This site on translation initiation factor IF-2 from Caerostris (the sequence may be just one domain) mixes acidic and hydrophobic side chains on a mostly helical surface. A binder has to cover the greasy parts without stranding nearby carboxylates away from water or a partner. All structures and mutation effects here were computed predictions, not measurements.

Target: MSVSNIFKKRDLKTVAEELGLSIPASVTILELKDLIINSTVCKDDAEFVKEILATAVEERKQREELEKDEREKKFELEKKRLDNELELARIRAREIPSDLTETSNS

Starting nanobody: QVQLVESGGGSVQAGGSLRLSCAASGSVSSIKIMGWFRQAPGKEREGVAALRTDDGSTYYANSVKGRFTVSLDNAKNTVYLQMNSLKPEDTALYYCAAQRYNIRSVLTPRMLRYWGQGTQVTVSA

Predicted structure:
Amino acid sequence: MSVSNIFKKRDLKTVAEELGLSIPASVTILELKDLIINSTVCKDDAEFVKEILATAVEERKQREELEKDEREKKFELEKKRLDNELELARIRAREIPSDLTETSNS
Amino acid sequence: QVQLVESGGGSVQAGGSLRLSCAASGSVSSIKIMGWFRQAPGKEREGVAALRTDDGSTYYANSVKGRFTVSLDNAKNTVYLQMNSLKPEDTALYYCAAQRYNIRSVLTPRMLRYWGQGTQVTVSA
């Protein structure tokens, strides 16, 4: 495995699962790397394992970018909603007589 | 190594049926997964149907469930795809594919290692 690729623990876990390997409930990154490297599939076809590792990283990065875009869109929509609510509150404040009490419910 | 040869493609009217065959040869005892994939013009290759050779479990894309059936004849090392109620959207080059390892995502093209050359299926409206 090339050290030029930065793999997250979940990338390695995804690959181990896709290869049908049994993953302990508590596992370190180093243990995951060892599990993959010592697998029969990796010993027989290391290039295949390299390809699916690279794909897992790329797919994760693409998902993270899409999720970032969706969060930014939701944030801008909520900001616009709050700005509108604040403006309506200012309009209502000009219409309320100064002697009104909180007993006026709605 | 494993070699895969598809047959049974052709032209059919919508609503018709076709049966595809894929004969495997070479190191066939090592095959754990066999399946069918397709590629329409201008689209990416997609999984259609697959099975596991050890327990006979089958897998289908949602677009073909209830219409297509994948099956295996172990004696002949041949996988079949029975395609019923065909639609124009099923028009594609159909590939047989196989894998020697029990990978999880059997309908994901990059997870299959051996590929046939493909057989054309054309469904007219």

Numbering is sequential along each chain, not an antibody scheme. Below, residues numbered 99 and up belong to the binder's CDR3, and lower numbers to the target. Each step was made from, and compared with, the best design so far, called the reference.

## Step 1: R110M/R113Y

Arg110 lay against Thr55 and formed a salt bridge with Glu59, while Arg113 paired with Asp45 and Glu51 and rested on Phe48. The change was predicted to impair binding. Met110 touched Glu51 and Thr55, but Tyr113 only grazed Asp45. Losing both arginines' salt bridges probably cost more than the neutral replacements returned.

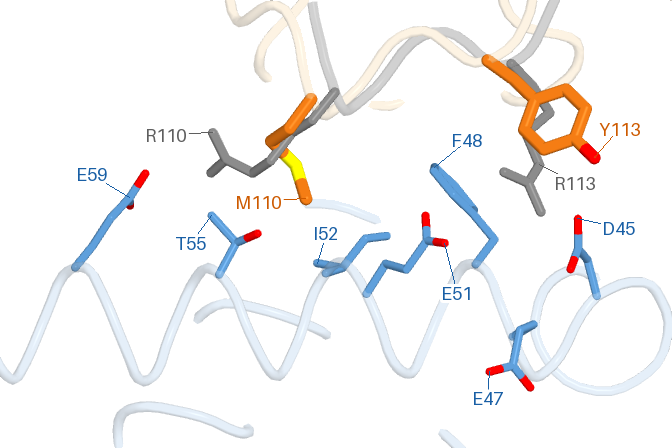
R110M/R113Y near target Asp45, Phe48, Thr55 and Glu59, with old side chains gray, new ones orange and target residues blue. In every panel, a dashed line is a polar contact in that particular model; the text follows the consensus of the predictions, so the two can differ.

## Step 2: Y101H/R110Y

Tyr101 touched Val41 and hydrogen-bonded to Asp44, and Arg110 still paired with Glu59. This combination was predicted to improve binding and became the reference. His101 kept the tyrosine's contacts, Tyr110 spread over Ile52, Thr55 and Glu59, and Arg100 gained a salt bridge to Asp44. The smaller ring at 101 may have admitted that arginine, though neither mutation was tested alone.

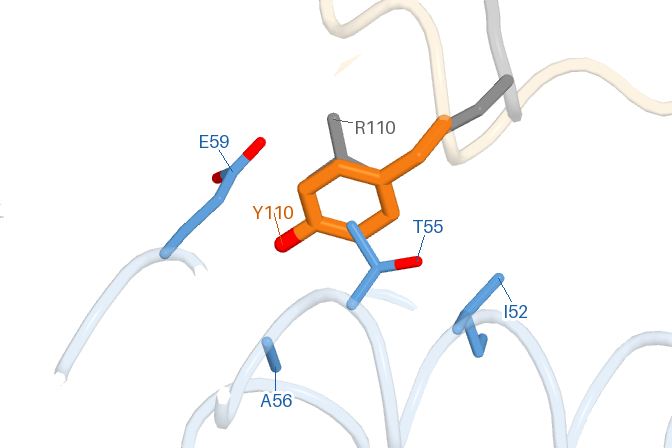
R110Y beside target Ile52, Thr55, Ala56 and Glu59.

## Step 3: R100Y/R104M/R113W

These arginines paired with Asp44, Glu17 and Asp45, respectively, and Arg104 also shared a backbone hydrogen bond with Glu18. Replacing all three was predicted to impair binding severely. No reliable placement emerged, plausibly because so much positive charge was removed opposite an acidic surface.

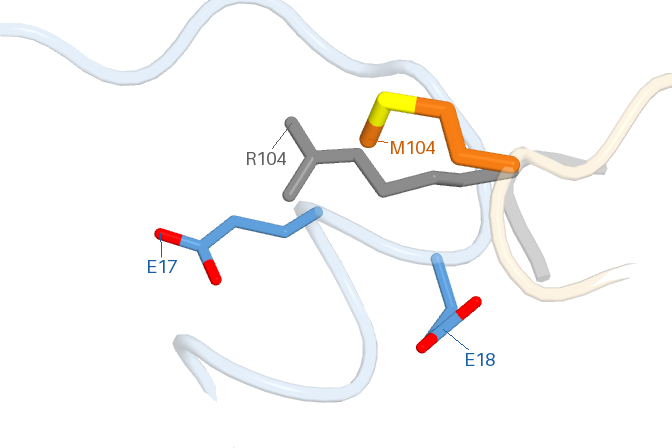
R104M near target Glu17 and Glu18, with the variant laid onto the earlier pose.

## Step 4: Y110E/R113Y

Tyr110 covered Ile52, Thr55 and Glu59, and Arg113 held Asp45 and Phe48. The mutations were predicted to impair binding. The nanobody sat differently, with Tyr113 hydrogen-bonded to Glu47 and Glu110 close to the like-charged Glu58. Adding an acid while removing a base likely worked against this negative surface.

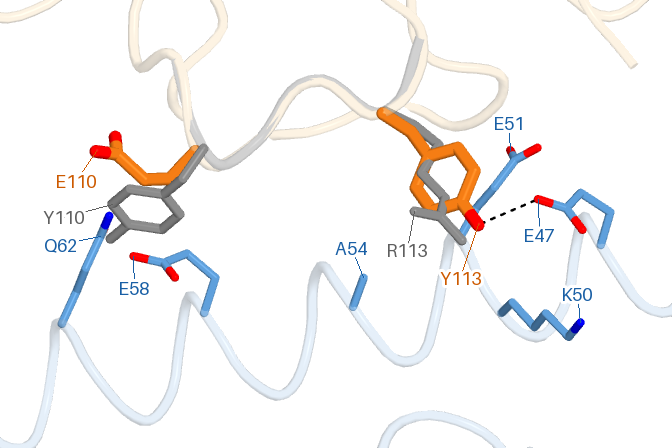
Y110E/R113Y near target Glu47, Glu51, Ala54 and Glu58, with the old binder laid onto the new pose.

## Step 5: H101Y/N102D/L112F

His101 touched Val41 and hydrogen-bonded to Asp44, whereas Asn102 and Leu112 only brushed Leu19 and Phe48, respectively. Binding was predicted to suffer. Asp102 and Phe112 offered little contact, and Tyr101 stayed against Val41 and Asp44 without the hydrogen bond. Arg100's salt bridge also vanished, suggesting that tyrosine disturbed the arrangement around Asp44.

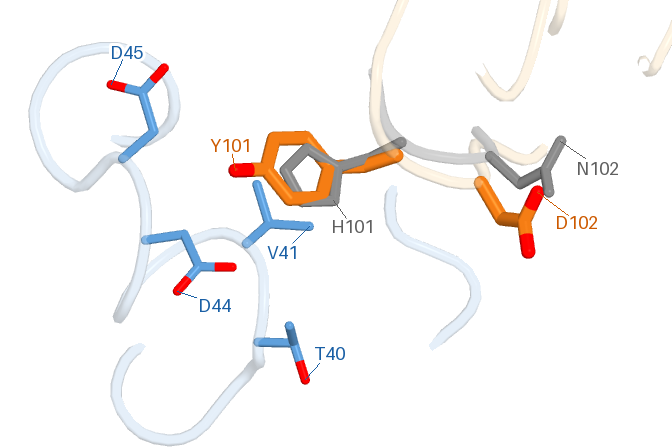
H101Y/N102D near target Thr40, Val41, Asp44 and Asp45.

## Step 6: R104S/L112I

Arg104 paired with Glu17 and lay along Glu18, while Leu112 sat at the fringe of Phe48. These substitutions were predicted to impair binding. Ser104 kept only the backbone bond to Glu18, and Ile112 made no lasting contact. Ser105 rearranged against Glu18 and Tyr110 gained a hydrogen bond to it, apparently too little to offset the missing arginine.

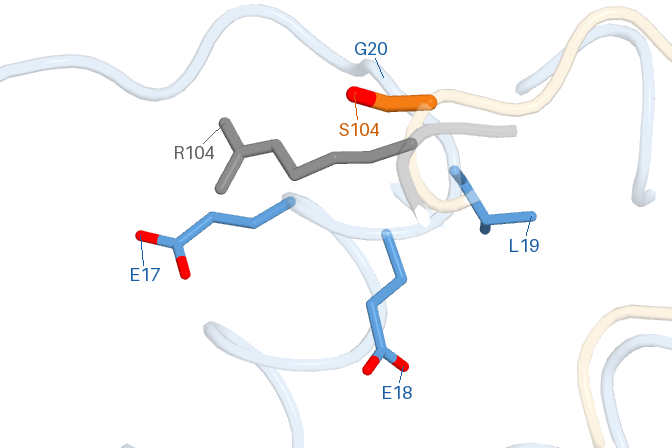
R104S beside target Glu17, Glu18, Leu19 and Gly20.

## Step 7: H101K/M111L

His101 sat against Val41 and Asp44, and Met111 against Glu18 and Ile52. Here the prediction was a large impairment of binding. The complex could not be placed with confidence, so contacts offer no explanation. Lysine lacks histidine's compact ring and leucine lacks methionine's reach, and either could have mattered.

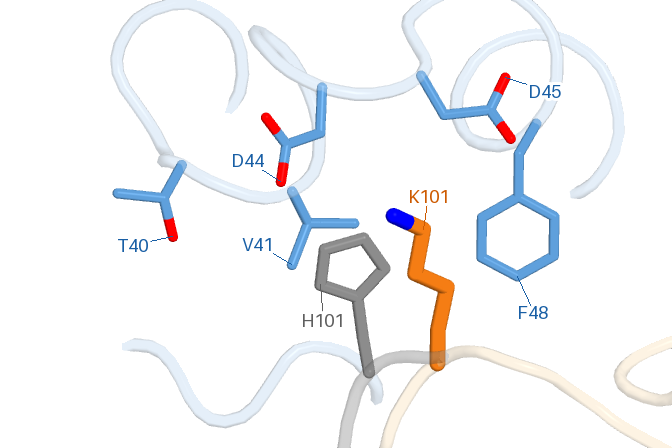
H101K near target Val41, Asp44 and Asp45.

## Step 8: R100Y/M111F

Arg100 supplied a salt bridge to Asp44, and Met111 leaned on Glu18 and Ile52. The pair was predicted to impair binding greatly. Phe111 kept methionine's partners, but Tyr100 lost hold of the target. The missing charge pair is the visible suspect, although a rigid ring at 111 may also have fitted poorly.

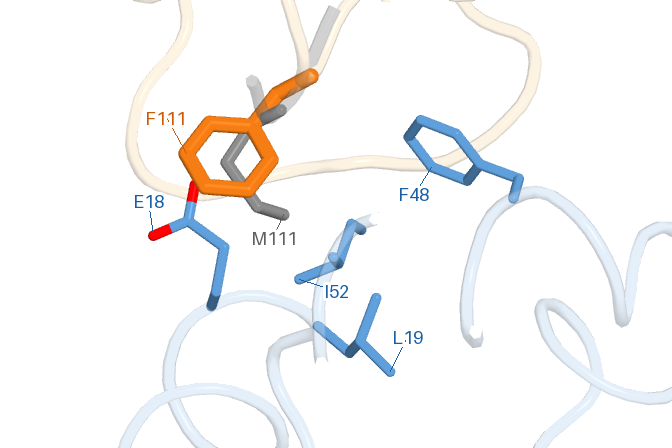
M111F among target Glu18, Leu19, Phe48 and Ile52.

## Step 9: H101R/R113K

His101 hydrogen-bonded to Asp44, and Arg113 engaged both Asp45 and Phe48. Predicted binding was sharply impaired. No dependable pose was found, even though both new residues were cationic. Shape and hydrogen-bond geometry therefore seemed to matter beyond charge.

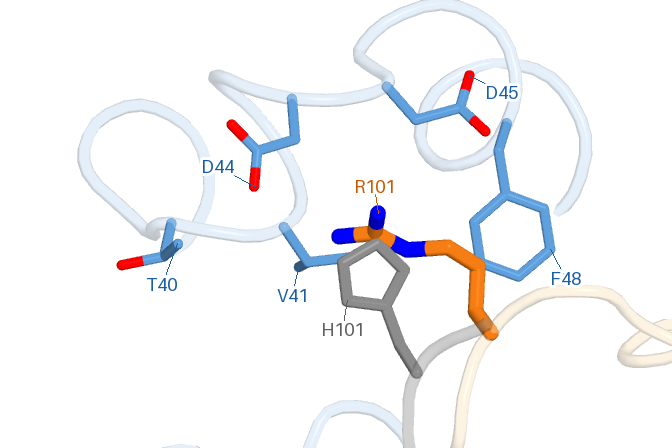
H101R near target Val41, Asp44, Asp45 and Phe48.

## Step 10: S105A/Y110Q/R113F

Ser105 hydrogen-bonded to Glu18, Tyr110 covered the Ile52 and Thr55 patch, and Arg113 paired with Asp45. Together the mutations were predicted to impair binding. In a changed pose, Ala105 and Gln110 had no persistent partners, and Phe113 moved to Glu51, Ala54 and Thr55. As in step 4, changing both 110 and 113 may have removed what fixed the orientation.

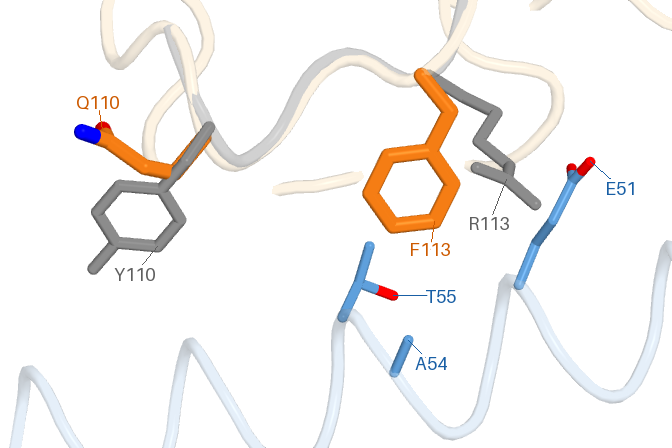
Y110Q/R113F near target Glu51, Ala54 and Thr55, with the old binder laid onto the new pose.

## Step 11: R104S/L112V

Arg104 engaged Glu17 and Glu18, and Leu112 skimmed Phe48. This variant was predicted to impair binding heavily. Ser104 again kept just its backbone bond, and Ser105 lost its hydrogen bonds to Glu18 without the compensation seen in step 6. Only residue 112 distinguished the two variants, and since Val112 hardly reached Phe48, it may have acted through loop shape.

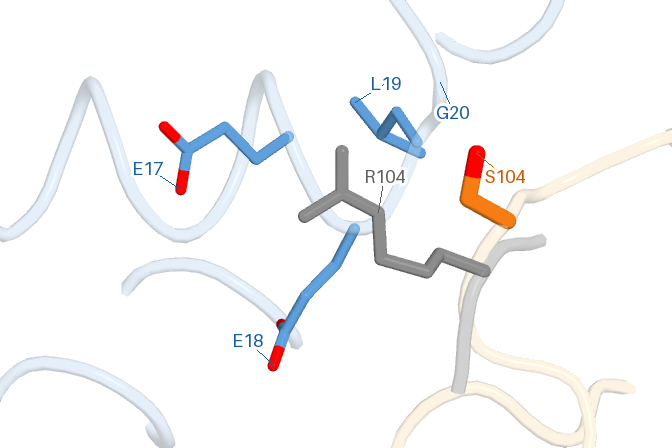
R104S near target Glu17, Glu18, Leu19 and Gly20.

## Step 12: T108V/Y110I

Thr108 had no regular target partner, while Tyr110 lay across Ile52, Thr55 and Glu59. The mutations were predicted to improve binding, giving a new reference. Val108 stayed off the target, Ile110 kept Ile52 and Thr55, and both Ile103 and Met111 gained contact with Phe48. The loop may have settled more closely onto the hydrophobic patch, through either change.

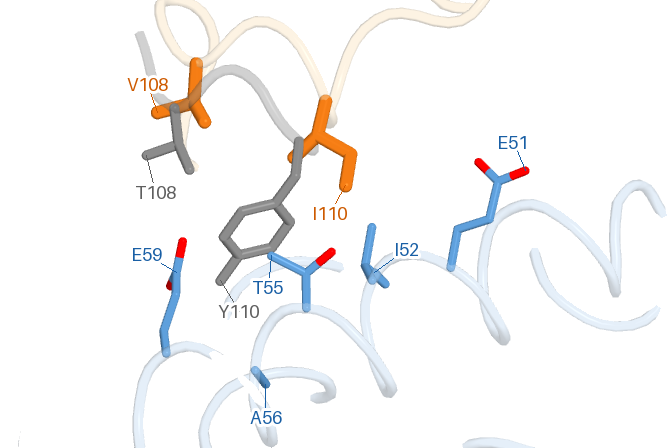
T108V/Y110I near target Ile52, Thr55 and Glu59.

## Step 13: I103T/S105A

Ile103 touched Leu19 and Phe48, and Ser105 hydrogen-bonded to Glu18. A major impairment of binding was predicted. Thr103 reached Phe48 but not Leu19, and Ala105 retained only a backbone-mediated bond to Glu18. A smaller, polar residue at 103 probably covered the greasy surface poorly, though the lost serine hydroxyl could have contributed.

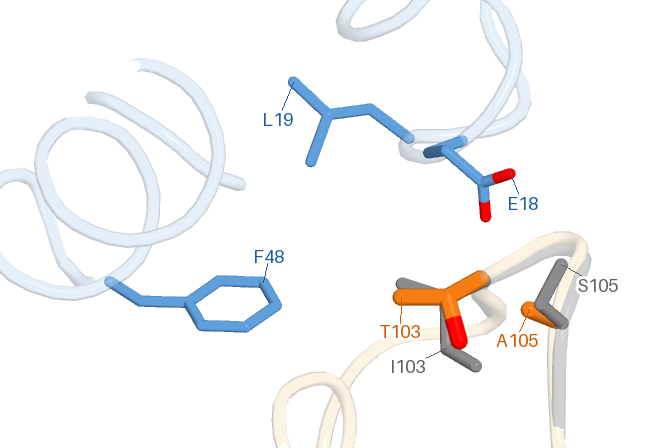
I103T/S105A beside target Glu18, Leu19 and Phe48.

## Step 14: R100S/I110F

Arg100 paired with Asp44, and Ile110 rested on Ile52 and Thr55. The exchange was predicted to impair binding markedly. Phe110 extended to Glu59, but Ser100 made no stable contact. Ile103 and Met111 left Phe48, and Arg113 lost a salt bridge to Glu51. Because an aromatic ring had been tolerated at 110, losing Arg100 seemed the likelier cause.

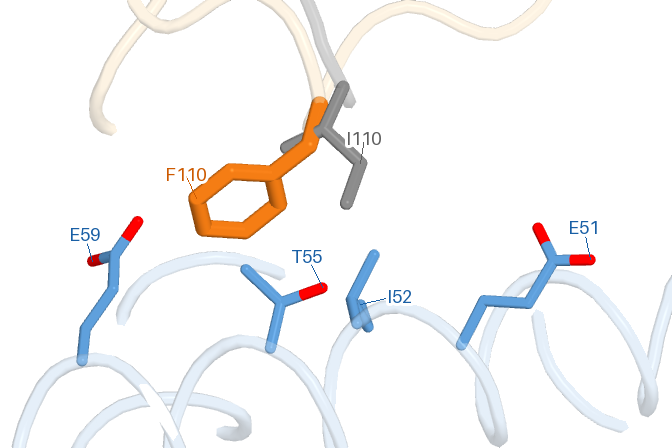
I110F near target Glu51, Ile52, Thr55 and Glu59.

## Step 15: H101Y/I110R/M111L

His101 contacted Thr40, Val41 and Asp44, Ile110 touched Ile52 and Thr55, and Met111 spanned Glu18, Phe48 and Ile52. Binding was predicted to be strongly impaired. Arg110 formed salt bridges with Glu51 and Glu58 but left Ile52, while Leu111 and Arg113 lost Phe48. With Tyr101, the Asp44 hydrogen bond and Arg100's salt bridge disappeared again. The new charge pairs apparently could not replace these contacts.

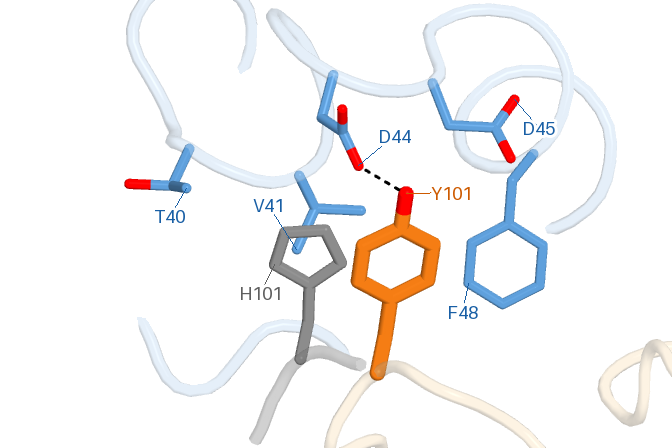
H101Y near target Val41, Asp44, Asp45 and Phe48.

## Step 16: N102D/S105A/I110Y

Asn102 grazed Leu19 and Gly20, Ser105 hydrogen-bonded to Glu18, and Ile110 covered Ile52 and Thr55. This set was predicted to improve binding and was kept. Tyr110 hydrogen-bonded to Glu18 and stretched over Ile52, Thr55, Ala56 and Glu59. Ala105 nestled against Glu18 with a backbone-to-backbone bond, while Asp102 stayed peripheral. Met111 gained Leu19, though it and Ile103 left Phe48. Tyrosine's hydroxyl may have taken over from serine's, but the three effects were not separated.

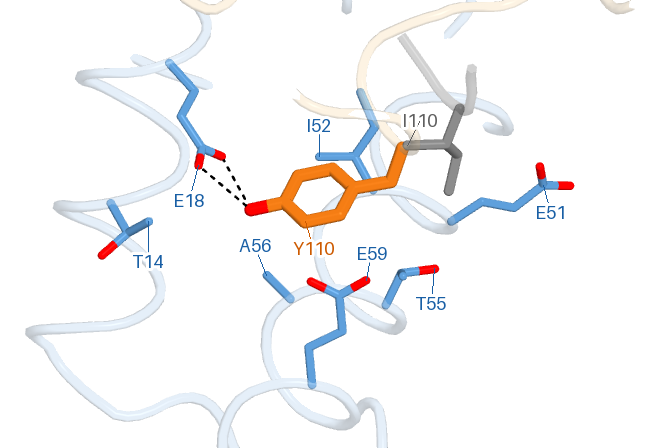
I110Y among target Glu18, Ile52, Thr55, Ala56 and Glu59.

## The resulting design

The best design came from step 16 and carried Y101H/N102D/S105A/T108V/R110Y. It was predicted to bind far better than the start, with moderate confidence in the modelled interface.

Final nanobody: QVQLVESGGGSVQAGGSLRLSCAASGSVSSIKIMGWFRQAPGKEREGVAALRTDDGSTYYANSVKGRFTVSLDNAKNTVYLQMNSLKPEDTALYYCAAQRHDIRAVLVPYMLRYWGQGTQVTVSA

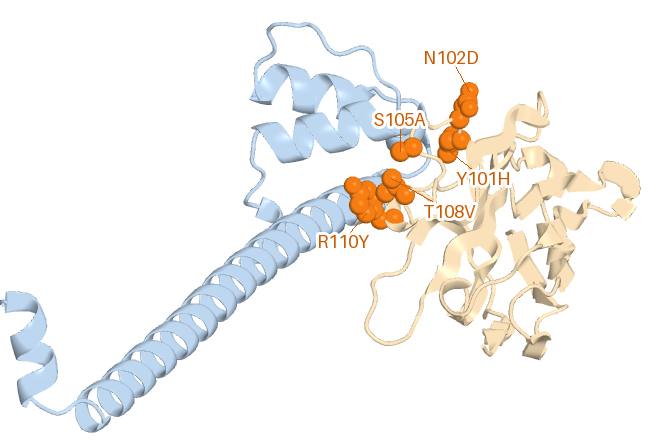
The whole final complex, with the target pale blue, the binder pale orange and side chains that differ from the start as orange spheres.

## What this target wants

The predictions favored arginine at binder positions 100 and 113, facing target Asp44 and Asp45, and a compact histidine at 101 against Val41 and Asp44. They also favored Arg104, whose backbone, with that of Ala105, bonded to Glu18. Over the hydrophobic surface they preferred Ile103, a flexible Met111 near Leu19 and Ile52, and tyrosine or isoleucine at 110, with tyrosine also able to hydrogen-bond to Glu18.

They disfavored replacing those three arginines, putting tyrosine or a long cation at 101, and placing a charged residue or glutamine at 110. Since mutations always came in groups, these preferences remain inferences. Overall, positive charge fared best where it met a particular carboxylate, leaving uncharged side chains to cover the patch around Ile52.